Nanobody variants against a fungal IF5A-domain protein

The target is the translation elongation factor IF5A C-terminal domain-containing protein from Rachicladosporium.

Target sequence: MADEAQPVDRKRELQLSTLKDDGTLVLLNPDGSTYDDLKLPDNDTGKRIKKLYDLGHIFNVVVQTDDNGKDEVVDVVGTS

Starting nanobody, numbered sequentially along the chain: QVQLVESGGGLVQAGGSLRLSCAASGITDLIFAMAWYRQDPGKQRALVARIDFEGGTDYDDSVKGRFTISRDNAKNTVHLQMNSLKPEDTAVYYCNAEGLLRGQEYWGQGTQVTVSS

Co-folded model of the target and the binder:
């Protein structure tokens, strides 16, 4: 019954509200507050985010927290 | 939502050339990248060549310099130009499309390429 332990889930899905011109991702926390510490990554995930945003799609960005507490963008997923 | 149809496979002598084509239809604005994979009997599909929507390419080392992937965005079609073919290139070749979101992946039915000595 190891799944009864309180796992440290290092990934969360946050909706992208705005992609700023400087590459800043304005993400929405579940409580409606914004999280804007992260930049568009310079990789395929960043290219997907940019294309989805430019097409006007609503989607979530997957943010992963590493062992040092540093957040990074690792994926894009559909909402609900 | 995206359908893929391959063409251009067949039998060719070693040293020869073939051009594979893959036409995508449906909601093709959602395609991030298209690729060709090969499958040998009893093995998993292996990447041969990939091209993303910006034209960035990636090739398996065994085909570099012999195969060229290209994309015609106006027709939502990708091609694999296969030159200097060898008997070890014999396989079923599959077209693949990657969507913009995690888990979005589409496959064609496959086309047989046979290279005779």
């Amino acid at each position: 019954m190891a799944d009864e332990a309180q796992p440290v889930d290092r990934k969360r899905e946050l909706q992208l509200s705005t992609l700023k011109d400087d590459g800043t991702l304005v993400l929405l926390n579940p409580d409606g507050s914004t999280y804007d510490d992260l930049k568009l990554p310079d990789n395929d995930t960043g290219k997907r985010i940019k294309k989805l945003y430019d097409l006007g799609h609503i989607f979530n960005v997957v943010v992963q927290t590493d062992d040092n507490g540093k957040d990074e963008v690792v994926d894009v997923v559909g909402t609900s | 939502q995206v359908q893929l149809v391959e063409s251009g496979g067949g039998l060719v002598q070693a040293g020869g050339s073939l051009r594979l084509s893959c036409a995508a239809s449906g909601i093709t604005d959602l395609i991030f990248a298209m690729a060709w994979y090969r499958q040998d009997p009893g093995k998993q599909r292996a990447l041969v060549a990939r091209i993303d929507f910006e034209g960035g390419t990636d090739y398996d080392d065994s085909v570099k310099g012999r195969f060229t992937i290209s994309r015609d965005n106006a027709k939502n079609t990708v091609h694999l130009q296969m030159n200097s073919l060898k008997p070890e290139d014999t396989a079923v070749y599959y077209c693949n499309a990657e969507g913009l979101l995690r888990g979005q992946e589409y496959w064609g039915q496959g086309t047989q390429v046979t290279v005779s000595s």

All structures and outcomes here are computed, and none has been measured in an experiment.

1. Q: What does L30→V/F32→E/L100→Y/L101→I do to the starting binder?
A: It is predicted to be highly damaging, and no reliable binding arrangement emerges. Binder F32 originally lies against target D44, K47 and R48, while the CDR3 leucines together cover target R48, K51, L52 and V76 to G78. Disturbing both patches may be too much, but no single substitution can be blamed.

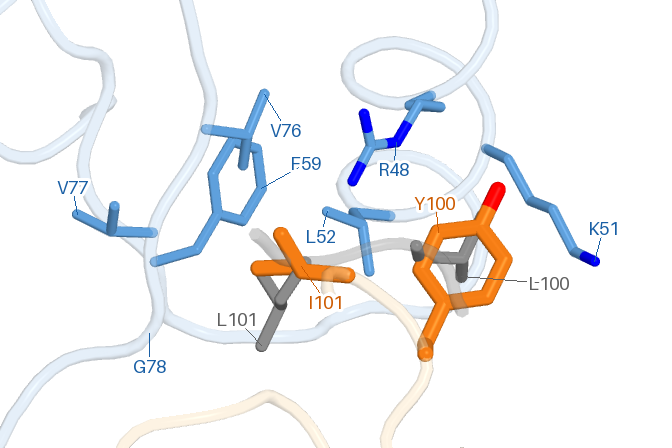
Binder L100→Y/L101→I near target R48, K51, L52 and V76, with old side chains gray, new ones orange and target residues blue. These views use one predicted model apiece and draw its polar contacts as dashes; the text follows the consensus of the predictions, so the two can differ.

2. Q: How does D52→Y/F53→W in CDR2 fare?
A: The pair is computed to be unfavorable. Binder D52 forms a salt bridge with target K47, whereas Y52 only grazes target D44. W53 keeps the phenylalanine's contact with target K51 but leaves K47. Losing both holds on that lysine is a likely cost.

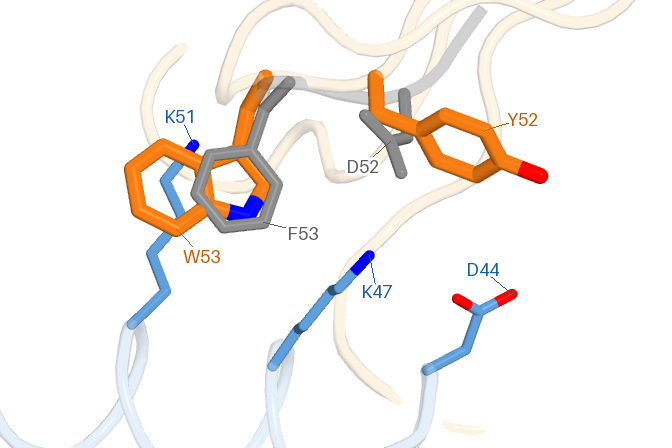
Binder D52→Y/F53→W beside target D44, K47 and K51.

3. Q: What follows from F53→G/E98→G?
A: This variant is predicted to be very harmful, and its placement on the target becomes uncertain. Glycine can replace neither the ring resting on target K47 and K51 nor the binder's salt bridge from E98 to target R48.

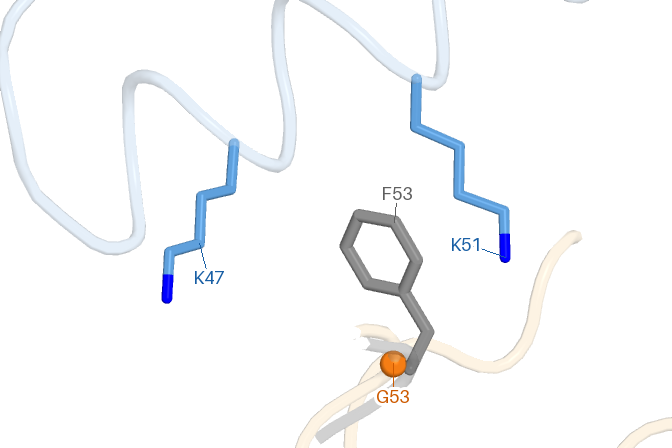
Binder F53→G near target K47 and K51, overlaid on the earlier pose.

4. Q: What about L30→T/D52→R?
A: The combination is predicted to be advantageous and becomes the current lead. Binder R52 pairs with target D44, though it sits near the like charge of target K47, and binder E54 loses its bridge to that lysine. Binder position 30 shifts from brushing target H57 to brushing K51 and L55. These mixed changes do not reveal which substitution helps.

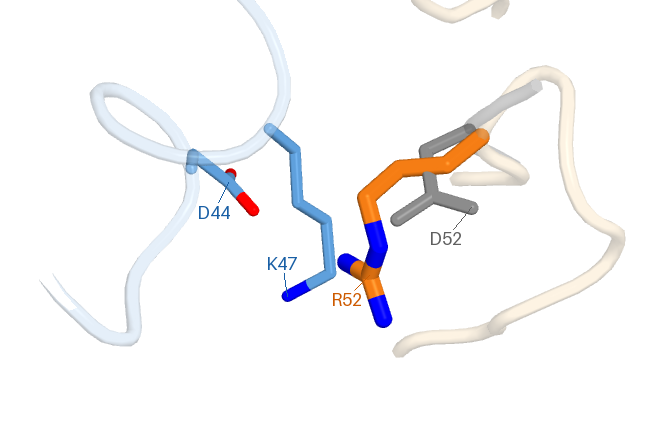
Binder D52→R beside target D44 and K47.

5. Q: What happens with the reversal R52→D?
A: It is computed to be favorable, giving a lead that differs from the start only by T30. Binder D52 and E54 both bridge to target K47 again, and T30 settles against target K51. Pairing with the lysine appears to be worth the proximity of target D44, and the previous gain probably came from threonine.

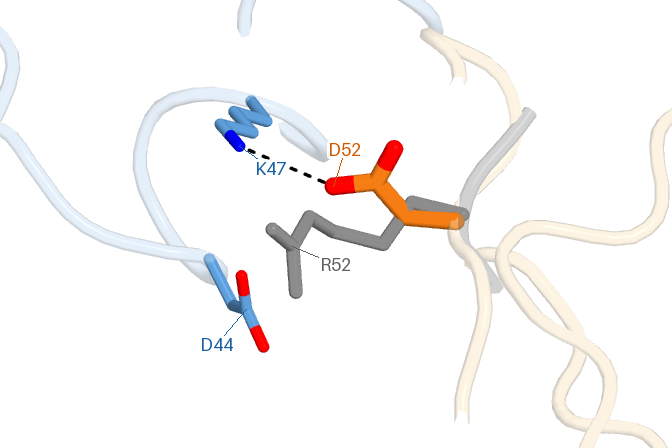
Binder R52→D beside target D44 and K47.

6. Q: How does T30→L/E54→D compare with the current lead?
A: It is predicted to be severely damaging. Binder L30 leans on target H57 instead of K51, while the shorter D54 still forms the salt bridge to target K47. The contacts do not explain so large a drop.

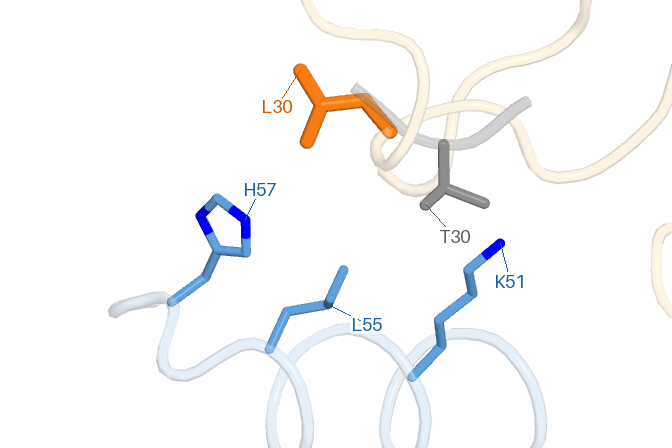
Binder T30→L near target K51, L55 and H57.

7. Q: What is the effect of D52→L/E98→Y/G99→Q/R102→K?
A: The set is computed to be strongly unfavorable, with no dependable pose. It removes the binder acids that pair with target K47 and R48. It also alters G99, whose backbone hydrogen-bonds to target R48, and R102, which binds along target D75 to V77. Any of these could contribute.

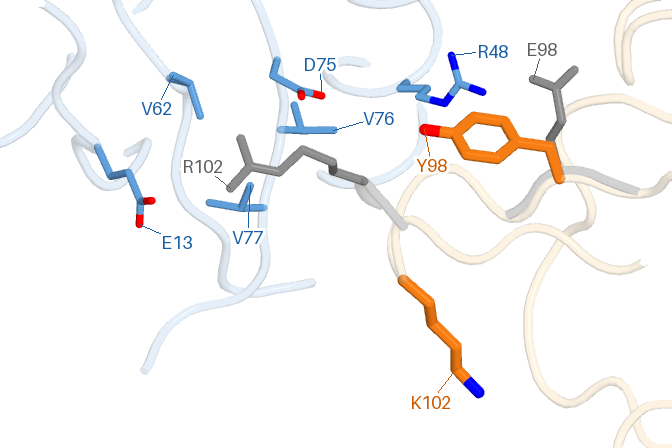
Binder E98→Y/R102→K near target E13, R48 and D75 to V77, overlaid on the earlier pose.

8. Q: And D29→I/D52→Q/L100→N/L101→W?
A: These substitutions are predicted to be very harmful, and the complex cannot be modelled with confidence. The binder gives up D29's hydrogen bond to target H57 and D52's charge beside target K47. Next to target L52, polar asparagine and bulky tryptophan replace two leucines, plausibly spoiling a nonpolar fit.

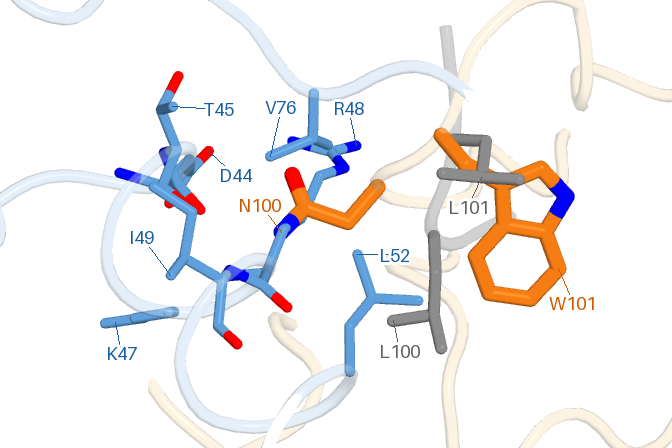
Binder L100→N/L101→W near target R48, L52 and V76, overlaid on the earlier pose.

9. Q: What does D29→Y/F32→M in CDR1 bring?
A: The result is computed to be highly unfavorable, with no trustworthy docking. Flexible methionine may be a poor stand-in for the flat ring against target D44, K47 and R48, but D29's partnership with target H57 is disturbed too.

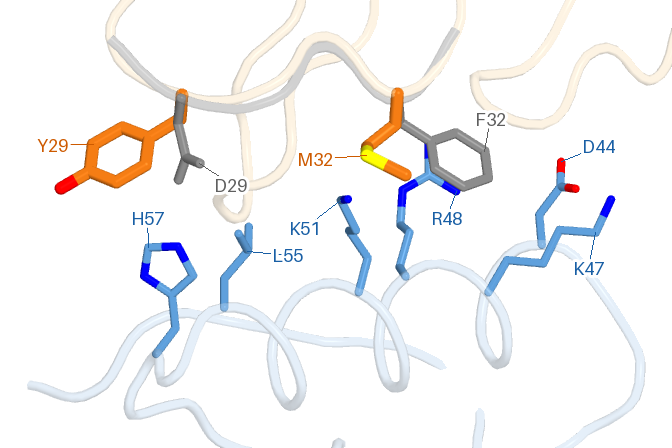
Binder D29→Y/F32→M near target D44, K47, R48 and H57, overlaid on the earlier pose.

10. Q: What does L101→Y do alone?
A: It is predicted to be harmful. Tyrosine keeps the leucine's contacts with target L52 and V76 to G78, reaches F59 and hydrogen-bonds to H57. Binder T30 meanwhile slips off target K51, so the larger ring may come at a price elsewhere.

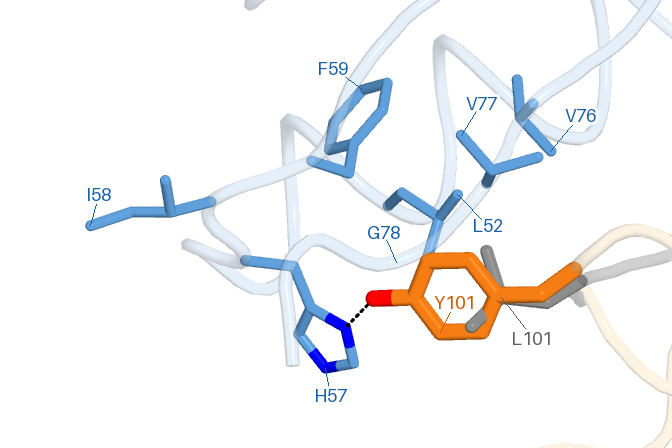
Binder L101→Y among target L52, H57, F59 and V76 to G78.

11. Q: How does R50→N/E98→H turn out?
A: It is predicted to be severely damaging, leaving the binding mode unresolved. In the current lead, binder R50 pairs with target D44 and binder E98 with target R48. Largely neutral replacements would erase this complementary pattern on the target's helix.

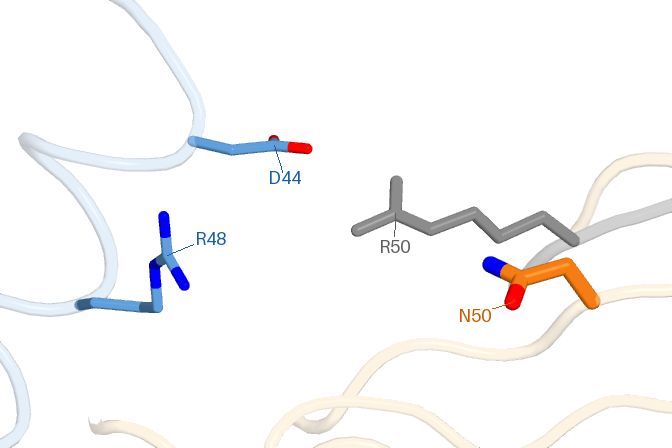
Binder R50→N near target D44 and R48.

12. Q: What comes of F32→G/F53→I/L100→N/L101→D?
A: The variant is computed to be very unfavorable and finds no convincing position on the target. Two binder rings that cover the helix disappear, and polar groups replace the leucines facing target L52, V76 and V77. Loss of nonpolar packing is a reasonable explanation.

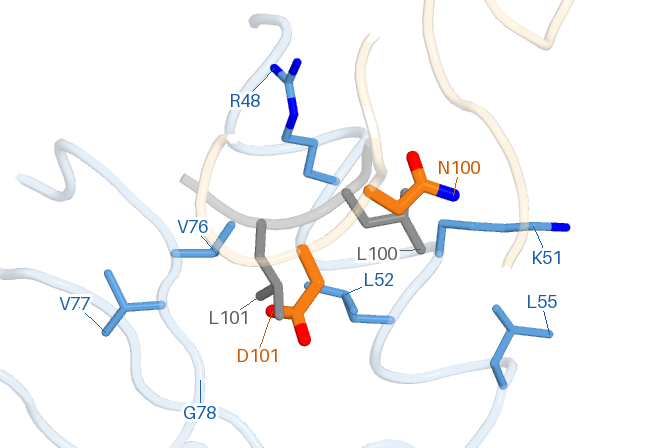
Binder L100→N/L101→D near target K51, L52, V76 and V77, overlaid on the earlier pose.

13. Q: What does L100→F/L101→Y do in CDR3?
A: This pair is predicted to be helpful and is carried forward. Binder F100 keeps contact with target K51 and L52 and adds both packing and a backbone hydrogen bond with R48. Y101 again hydrogen-bonds to target H57, and binder T30 again leaves K51. Since Y101 alone is unfavorable, F100 makes the difference, perhaps by covering more of the helix.

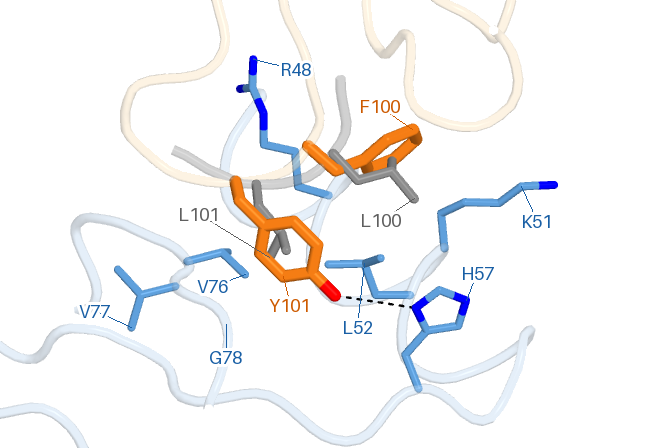
Binder L100→F/L101→Y against target R48, K51, L52, H57 and V76 to G78.

14. Q: How is Y101→T received?
A: It is predicted to be highly damaging. Threonine still touches target V76 to G78 but loses L52 and the hydrogen bond to H57. It seems too short to span the gap between the target's strand and helix.

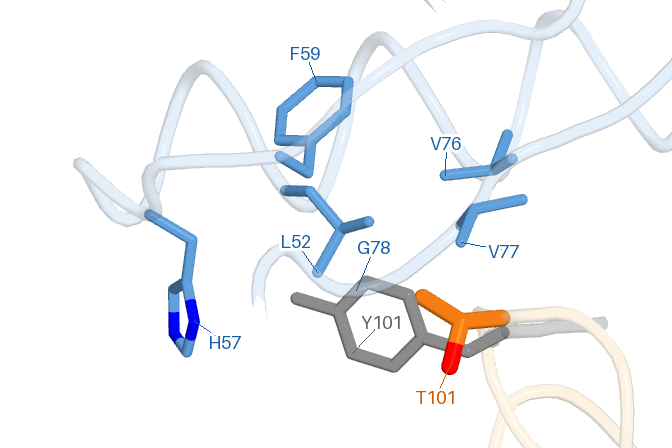
Binder Y101→T near target L52, H57 and V76 to G78.

15. Q: What is the outcome of D58→Y/Q104→E?
A: The pair is predicted to be tolerated, with essentially no change, and the current lead stays. Neither binder position makes lasting contact with the target before or after, which fits the neutral result.

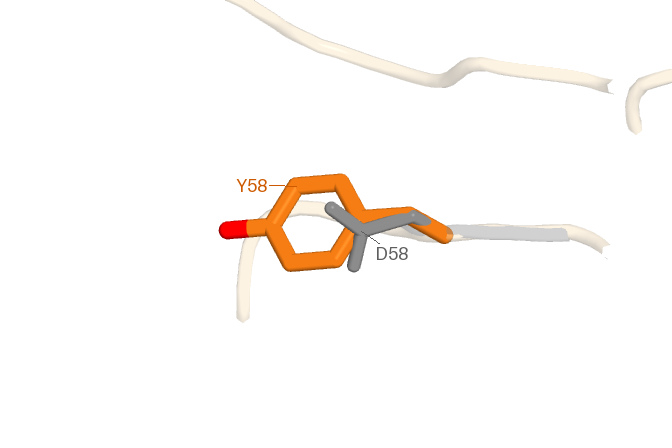
Binder D58→Y, with no target residue near enough to be drawn.

16. Q: Where does F53→Y/F100→D leave the design?
A: It is computed to be strongly unfavorable. Binder Y53 rests on target K51 as phenylalanine did. D100 gains a salt bridge to K51 but lets go of target R48, and binder Y101 loses its bond to target H57. The bridge and new CDR1 backbone bonds to K51 apparently cannot compensate, perhaps because a charge now lies against target L52.

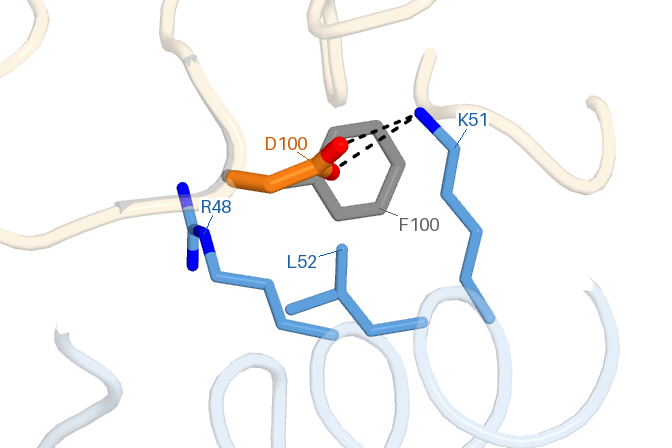
Binder F100→D beside target R48, K51 and L52.

17. Q: What results from E54→M/Y101→L/R102→S/G103→N?
A: The set is predicted to be very harmful. Binder M54 touches target K47 without a salt bridge, and L101 misses target L52 and H57. S102 keeps the backbone bond to target V76 and hydrogen-bonds to D75, but loses arginine's bridge to E13 and its packing on D75 and V77. N103, like glycine, makes no steady contact. The losses probably add up.

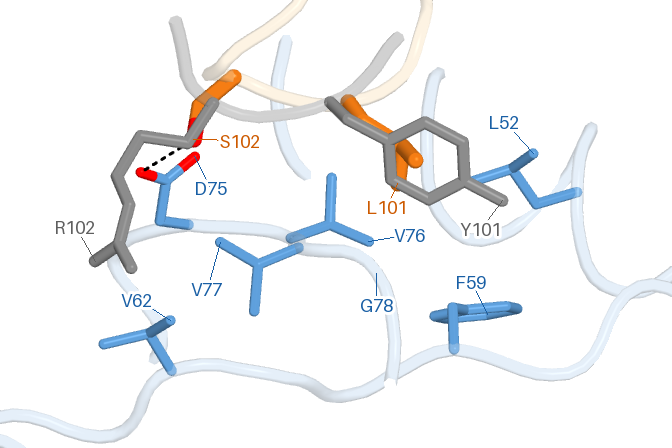
Binder Y101→L/R102→S near target L52 and D75 to G78.

18. Q: What about T30→L/G56→S/D58→Y/Q104→E?
A: This variant is predicted to be advantageous and becomes the lead. Previously without steady contacts, binder position 30 now skims target L52, L55 and H57, and position 56 skims K47. Binder F53 regains its packing on K47. Y58 and E104 stay clear of the target and were neutral as a pair, so L30 or S56 may be responsible, though neither is isolated.

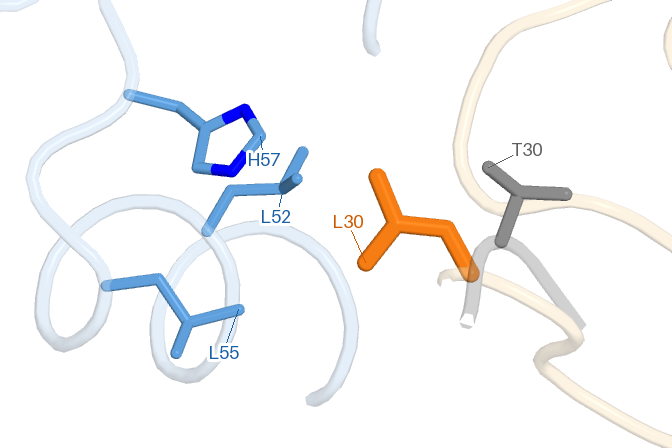
Binder T30→L near target L52, L55 and H57.

This last variant is the best overall, with a confidently modelled interface and a large predicted gain over the start. Its net substitutions are G56→S/D58→Y/L100→F/L101→Y/Q104→E.

Final sequence: QVQLVESGGGLVQAGGSLRLSCAASGITDLIFAMAWYRQDPGKQRALVARIDFEGSTYYDDSVKGRFTISRDNAKNTVHLQMNSLKPEDTAVYYCNAEGFYRGEEYWGQGTQVTVSS

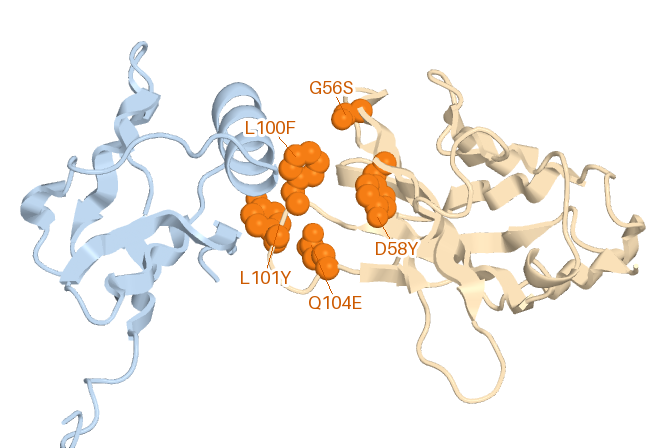
The final complex, with the target pale blue, the binder pale orange and side chains that differ from the start as orange spheres.

The predictions favor a binder that matches the charges on the target's helix: R50 for target D44, acids at 52 and 54 for target K47, and E98 for target R48. Binder F32 and F53 lie across the same helix, G99 offers a backbone bond to target R48, and R102 links target E13 with the D75 to V77 strand. Much of this support comes from combined substitutions, so individual contributions remain uncertain.

The clearest preference is for F100 together with Y101, covering target L52 from R48 across to V76 to G78, with a hydrogen bond to H57. Tyrosine at 101 is favored only in that pairing, while binder positions 58 and 104 appear permissive. The predictions argue against small polar or charged side chains at 100 and 101, against stripping the rings from 32 and 53, and against neutralizing the charges that pair with the helix.